The target is a DUF6894 family protein from an unclassified Sphingomonas.

Target sequence: MPNYVFRVRTPDNVSHRVQRDELPDLDAAMARAQRFARTLVRNPARRGNREIGGTVDVEIADRAIARLLLSEVAHQIS

Starting nanobody, numbered sequentially along the chain: EVQLVESGGGVVQPGGSLRLSCVASRITIRSHLMAWYRQTPGNQRDWLATIDIQDGTNYADSVKGRFTVSRDNAKNTVYLQMNSLRPEDTALYYCRDILLNYWGQGTLVTVSS

Here is the predicted structure of the unmutated complex.
Amino acid sequence: MPNYVFRVRTPDNVSHRVQRDELPDLDAAMARAQRFARTLVRNPARRGNREIGGTVDVEIADRAIARLLLSEVAHQIS
Amino acid sequence: EVQLVESGGGVVQPGGSLRLSCVASRITIRSHLMAWYRQTPGNQRDWLATIDIQDGTNYADSVKGRFTVSRDNAKNTVYLQMNSLRPEDTALYYCRDILLNYWGQGTLVTVSS
Repeated sequence: MPNYVFRVRTPDNVSHRVQRDELPDLDAAMARAQRFARTLVRNPARRGNREIGGTVDVEIADRAIARLLLSEVAHQIS
Repeated sequence: EVQLVESGGGVVQPGGSLRLSCVASRITIRSHLMAWYRQTPGNQRDWLATIDIQDGTNYADSVKGRFTVSRDNAKNTVYLQMNSLRPEDTALYYCRDILLNYWGQGTLVTVSS
């Protein structure tokens, strides 16, 4: 099964958190990324209680294939 | 809300070519994993091609070498260039944002003599 990497980046492009999972397909990987992004948006301590910035990148084989902008996720759930 | 609108479908003879377009609104496709699918009556939607945020592409074996996925980020549009079309390529073609799981309404391609 493919290994997916979920990489959280701050607005200054410093990578802080890497989560690895074996998941059956892209649908599962994208659902996991969305859940992770929503958790970050809802955790003010994680983002310093200011405007939301940063991304969650979905990677396979060291290649970023999708990027959730946390500002866009915040807009979608607000 | 997010919308994906496909166009460019039509009737074409075997061996012909078509280019499909998928215009996105309310999202910036530059950061999204985009894909093309097709569906024939009575069947599930079949994956055809994917383009990632670094323009890496992958294709189903049935279309590899004949179809090319690309995008124009300035126009927020994904394309599917279809060459050497066959009657079995007749289907409703869908654009999908895999990241957000949004689908377009589809554009019909008919390949017949």

All structures and effects on binding described here are computed estimates, not measurements.

## Trial 1: Leu33 and Asp52

Binding was modelled for the Leu33→Asn/Asp52→Asn variant, and the result was a loss relative to the starting nanobody, which remained the baseline. The binder gave up a hydrophobic side chain in CDR1 and a negative charge in CDR2. Neither design could be placed reliably on the target, so contacts offered no explanation.

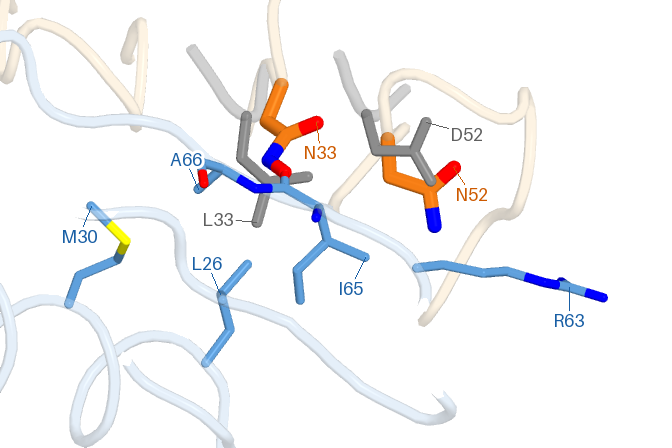
Leu33→Asn/Asp52→Asn, with old side chains gray, new ones orange, and target residues, including Leu26, Met30 and Arg63, blue. Dashes in these pictures mark polar contacts in a single prediction; the description keeps to bonds found in a majority of the models.

## Trial 2: Asp52

Relative to the baseline, Asp52→Glu weakened the predicted association. The change kept the charge in CDR2 but lengthened the side chain by one methylene. Length may therefore matter here, although the pose was too uncertain to show why.

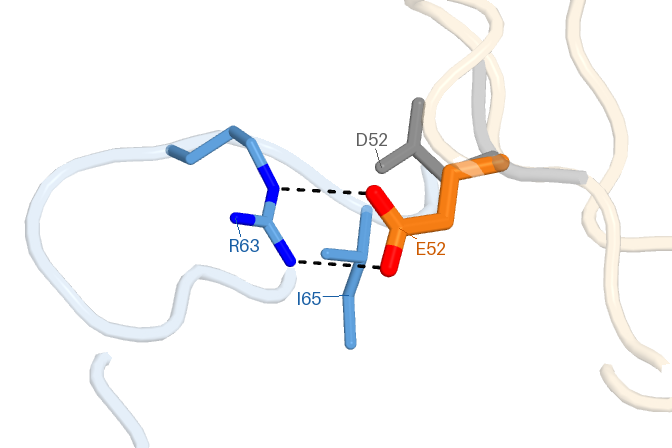
Asp52→Glu with target Arg63 and Ile65.

## Trial 3: Asp52

Carrying Asp52→Leu, the binder was predicted to bind less well than the baseline. Leucine branches like aspartate but is nonpolar, which suggested that similar shape was not enough. The binding mode stayed unresolved.

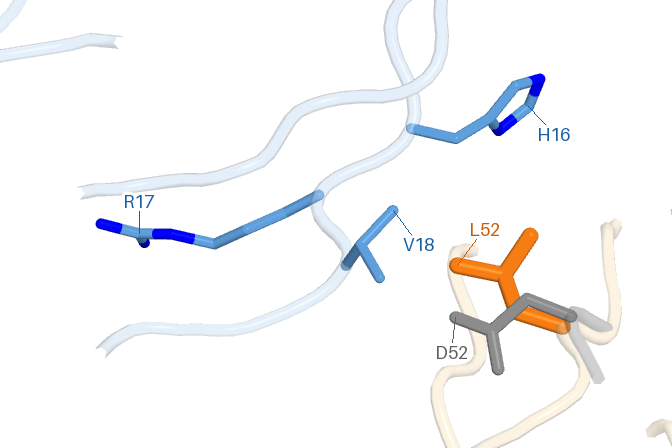
Asp52→Leu with target His16, Arg17 and Val18, the old binder overlaid on the new pose.

## Trial 4: Arg96

Were the binder to take on Arg96→His, the expected result would be weaker binding than the baseline. A long, positively charged side chain in CDR3 became a shorter, mostly neutral ring. No target partner could be assigned to either.

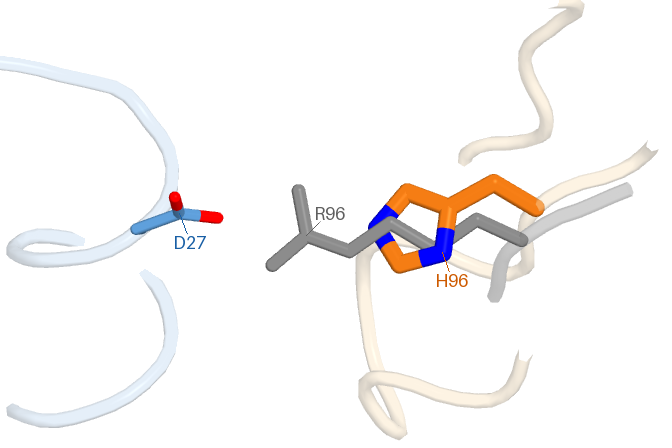
Arg96→His with target Asp27.

## Trial 5: Ile98

Ile98→Val was evaluated against the baseline, and the prediction for binding was unfavorable. Valine kept the branching of this CDR3 residue with one carbon fewer. The smaller hydrophobic surface may have mattered, but there was no dependable pose to check.

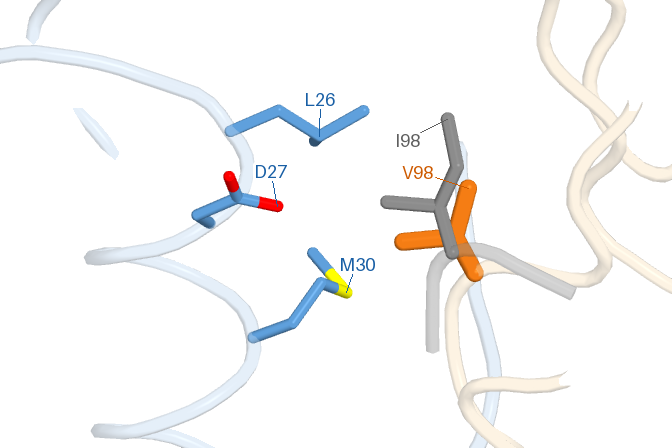
Ile98→Val with target Leu26, Asp27 and Met30.

## Trial 6: Ser31 and Gln54

The Ser31→Arg/Gln54→Leu variant was expected to bind less tightly than the baseline. CDR1 gained a bulky cation, while CDR2 traded an amide for a hydrocarbon. With the changes coupled and the placement uncertain, neither could be singled out.

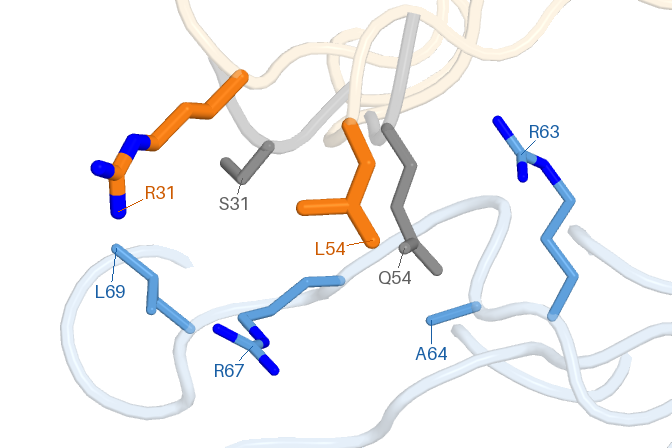
Ser31→Arg/Gln54→Leu with target Arg63, Ala64, Arg67 and Leu69.

## Trial 7: Ser31 and Leu99

For Ser31→Leu/Leu99→Met, the computed result was a loss of binding relative to the baseline. A small polar residue in CDR1 became hydrophobic, and a branched side chain in CDR3 became a flexible thioether. No trustworthy contacts separated their effects.

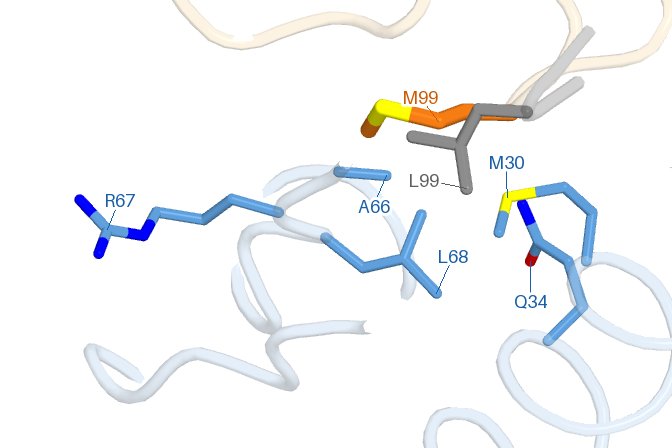
Leu99→Met with target residues including Met30, Gln34 and Leu68.

## Trial 8: Gln54

Compared with the baseline, Gln54→Tyr weakened the modelled association. Tyrosine can still form hydrogen bonds, but it put a rigid ring where CDR2 had a flexible amide. The binder again lacked a well-defined pose.

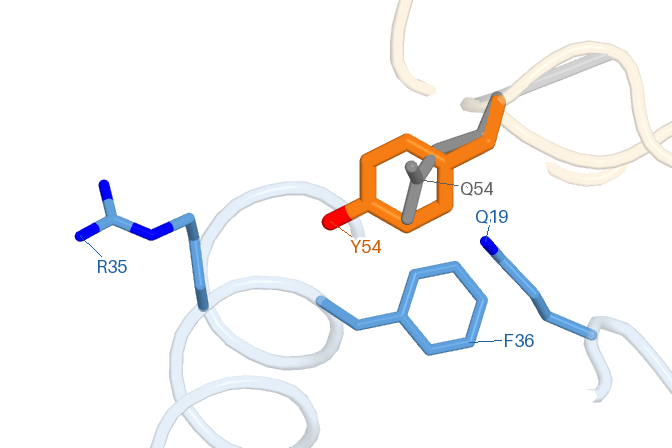
Gln54→Tyr with target Gln19, Arg35 and Phe36, the old binder overlaid on the new pose.

## Trial 9: Arg96

With Arg96→Ser, the binder was impaired in predicted binding relative to the baseline. Like histidine, serine lacks arginine's reach and steady charge. The two losses suggested that one or both properties mattered, though no contacts confirmed it.

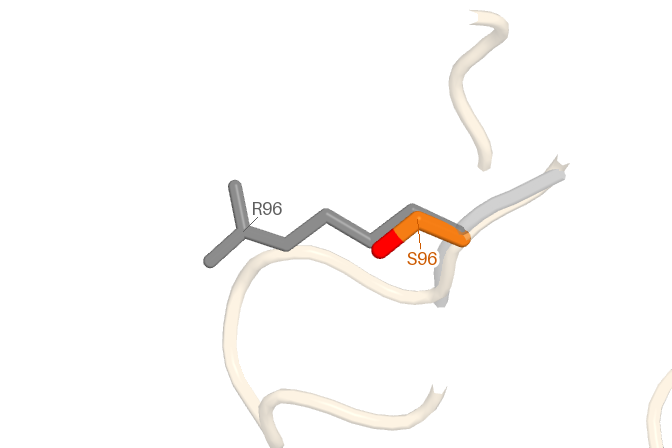
Arg96→Ser, the old binder overlaid on the new pose, with no target residue near enough to draw.

## Trial 10: Leu99

Taking on Leu99→Tyr was predicted to leave the binder weaker than the baseline. A larger ring with a polar tip may suit this CDR3 position less well than a compact aliphatic group, but the geometry was too doubtful to tell.

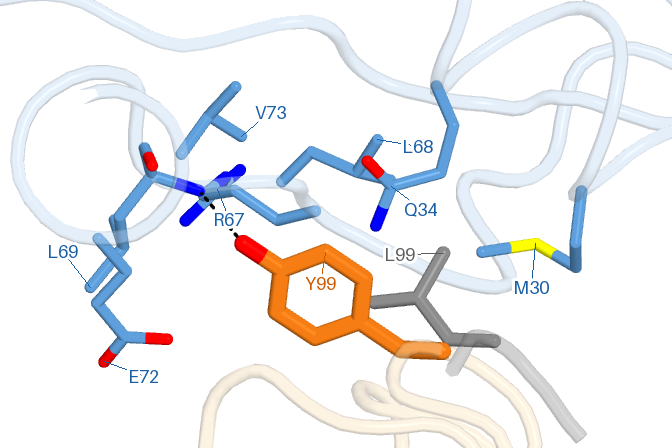
Leu99→Tyr with target residues including Met30, Gln34, Leu68 and Glu72.

## Trial 11: Gly56

Gly56→Phe was assessed for its effect on binding, and the computed call against the baseline was unfavorable. Replacing glycine added bulk and restricted the CDR2 backbone. Either could have been costly, and the unsettled pose did not distinguish them.

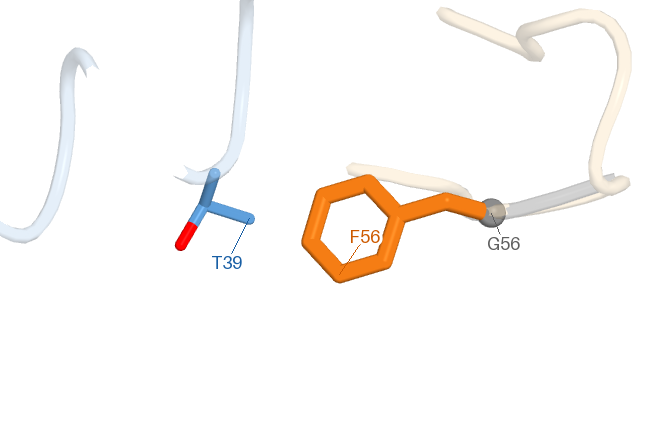
Gly56→Phe with target Thr39, the old binder overlaid on the new pose.

## Trial 12: Gln54

The Gln54→Arg variant was predicted to hold the target less tightly than the baseline, which was still the starting nanobody. The change added length and positive charge to CDR2, without yielding any reliable contacts to interpret.

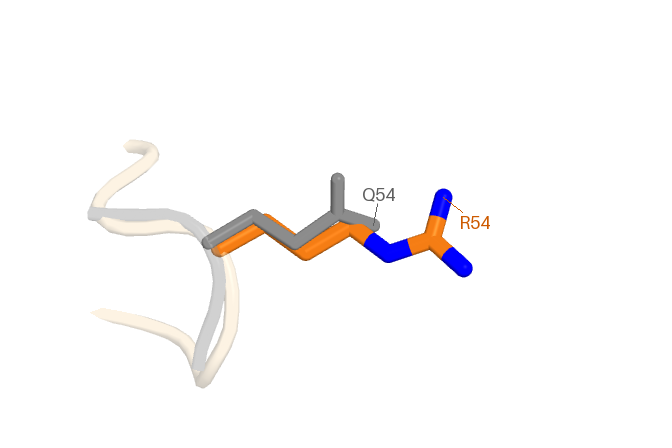
Gln54→Arg, the old binder overlaid on the new pose, with no target residue within drawing range.

## Trial 13: Ser31

Binding was examined for Ser31→Asn, and the predicted result was a gain over the baseline. The binder now had a credible pose, in which Asn31 of CDR1 rested against Arg67 on a target strand and the two backbones shared a hydrogen bond. Serine has the same backbone groups, so the bond alone did not explain the preference. Asparagine may have packed better or favored a suitable loop shape. This variant became the baseline.

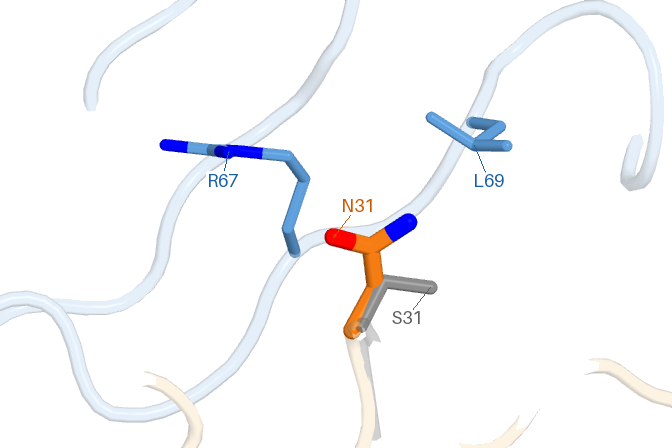
Ser31→Asn with target Arg67 and Leu69.

## Trial 14: Gly56 and Arg96

Relative to the baseline, Gly56→Glu/Arg96→Val greatly weakened the predicted association. Binder Arg96 had formed a salt bridge with Asp27 on a target helix, whereas Gly56 had only grazed target Arg63. Afterward the binder could no longer be placed with confidence. Valine cannot pair with a carboxylate, so the missing bridge was a plausible cause, consistent with the histidine and serine results. A contribution from Glu56 could not be excluded, and both changes were dropped.

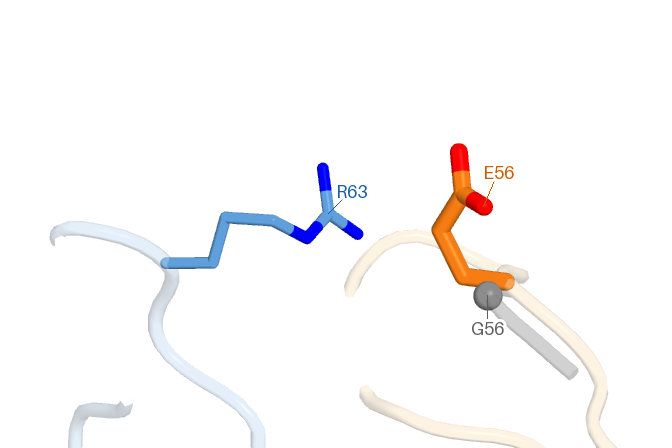
Gly56→Glu with target Arg63.

## Trial 15: Thr28 and Leu100

Carrying Thr28→Ser/Leu100→Phe, the binder improved on the baseline in predicted binding. In CDR3, Leu100 had merely brushed target Gln34 and Gln76, while Phe100 lay against both and also against Leu68 and Glu72. In CDR1, Thr28 had made no lasting contact, and Ser28 just reached target Glu72. Elsewhere, binder His32 and Tyr102 gained hydrogen bonds to target Glu72 and Gln76, respectively. The broad ring probably covered surface that leucine could not, although neither change was tested alone. Both were carried forward.

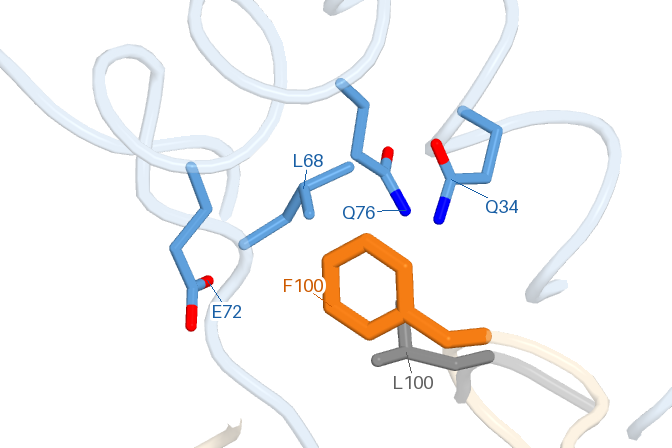
Leu100→Phe with target Gln34, Leu68, Glu72 and Gln76.

## Trial 16: Asp52

Were this baseline to take on Asp52→Glu, the expected result would be a large loss of binding. Glu52 kept aspartate's salt bridge with target Arg63 and its packing against Ile65. Nearby, however, binder Gln54 lost the hydrogen bond from its backbone to target Arg63 and the one to the backbone of target Ala64. The longer acid may have preserved its bridge by nudging CDR2 out of position, which would also fit trial 2. Asp52 was retained.

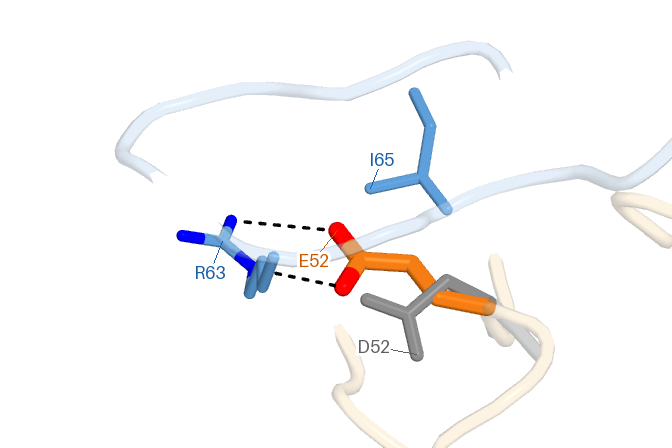
Asp52→Glu with target Arg63 and Ile65.

## Trial 17: Gln54

Gln54→Glu was evaluated against the baseline, and the predicted effect on binding was about neutral. Glu54 kept the hydrogen bond from its backbone to target Arg63 and added packing and a salt bridge with that residue. It lost the bond to the backbone of target Ala64, plausibly because a carboxylate lacks the amide's hydrogen donor. The gains and the loss appeared to cancel, and Gln54 stayed.

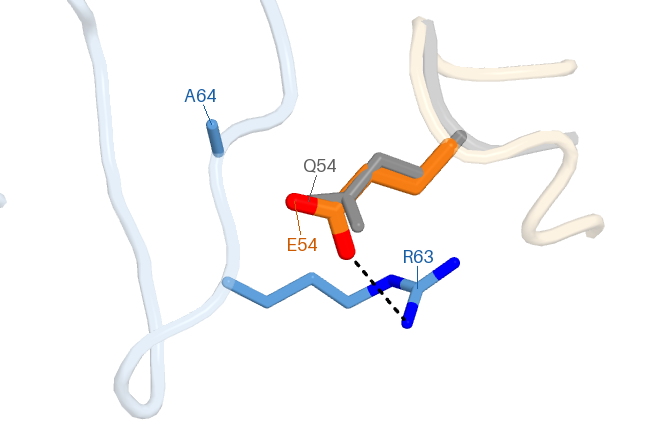
Gln54→Glu with target Arg63 and Ala64.

## Trial 18: Leu33

The Leu33→Ala variant was expected to bind far less tightly than the baseline. Binder Leu33 had nestled against Leu26 on a target helix, and with alanine the whole pose became uncertain. A methyl group was probably too short to maintain this hydrophobic contact. The loss with polar Asn33 in trial 1 fitted that reading, although Asp52 had changed too. Leu33 was kept.

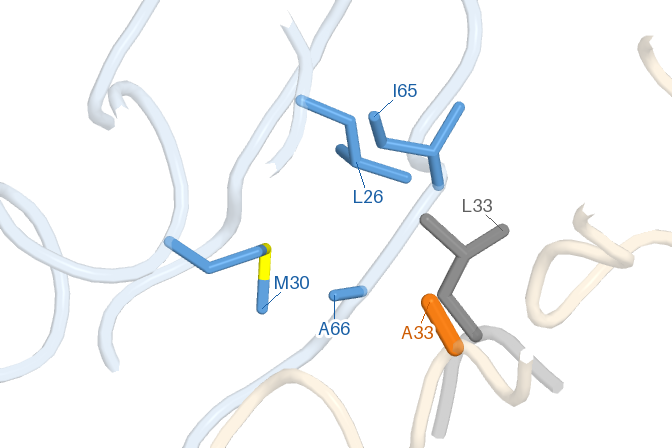
Leu33→Ala with target Leu26, Met30, Ile65 and Ala66.

## Trial 19: Ile98

For Ile98→Met, the computed result was a gain in binding over the baseline. Binder Ile98 had packed against target Leu26, whereas Met98 made only light contact with Leu26, Asp27 and Met30. Meanwhile, binder Leu33 gained packing against target Met30. The benefit may thus have been indirect, with unbranched methionine letting Leu33 settle against the helix in a way that branched isoleucine or valine would not. The change was kept.

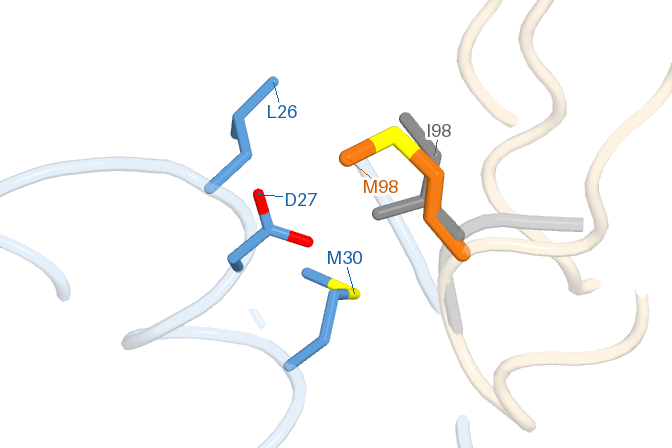
Ile98→Met with target Leu26, Asp27 and Met30.

## The resulting design

The best design carried Thr28→Ser/Ser31→Asn/Ile98→Met/Leu100→Phe. It was predicted to bind far better than the starting nanobody, through a confidently modelled interface.

Final sequence: EVQLVESGGGVVQPGGSLRLSCVASRISIRNHLMAWYRQTPGNQRDWLATIDIQDGTNYADSVKGRFTVSRDNAKNTVYLQMNSLRPEDTALYYCRDMLFNYWGQGTLVTVSS

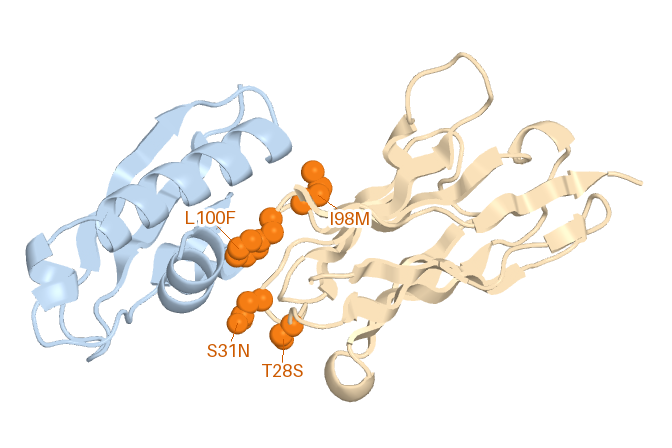
The final complex, with the target pale blue, the binder pale orange and side chains that differ from the start as orange spheres.

Along the target strand, the predictions favored backbone pairing, from binder Asn31 to target Arg67 and from binder Ile53 to target Ile65. Hydrophobic Ile53 also lay against target Ala64, Ile65 and Ala66. A short acid at binder position 52 was preferred opposite target Arg63. At position 54, glutamine bonding to the target backbone and glutamate pairing with Arg63 served about equally well.

Toward the helices, the predictions favored hydrophobic packing: binder Leu33 on target Leu26 and Met30, and Leu99 between target Met30 and strand residues Ala66 and Leu68. Aromatic Phe100, introduced together with Ser28, covered target Leu68, Glu72 and Gln76, and flexible methionine was preferred at binder position 98. Polar links completed this face, with a salt bridge from binder Arg96 to target Asp27 and hydrogen bonds from His32 to target Glu72 and from the Leu99 backbone to target Gln34.

The predictions argued most strongly against shrinking binder Leu33, lengthening Asp52, or combining Glu56 with Val96. On the weaker evidence of uncertain poses, they also disfavored leucine at binder position 52, tyrosine or arginine at 54, phenylalanine at 56, histidine or serine at 96, valine at 98 and tyrosine at 99.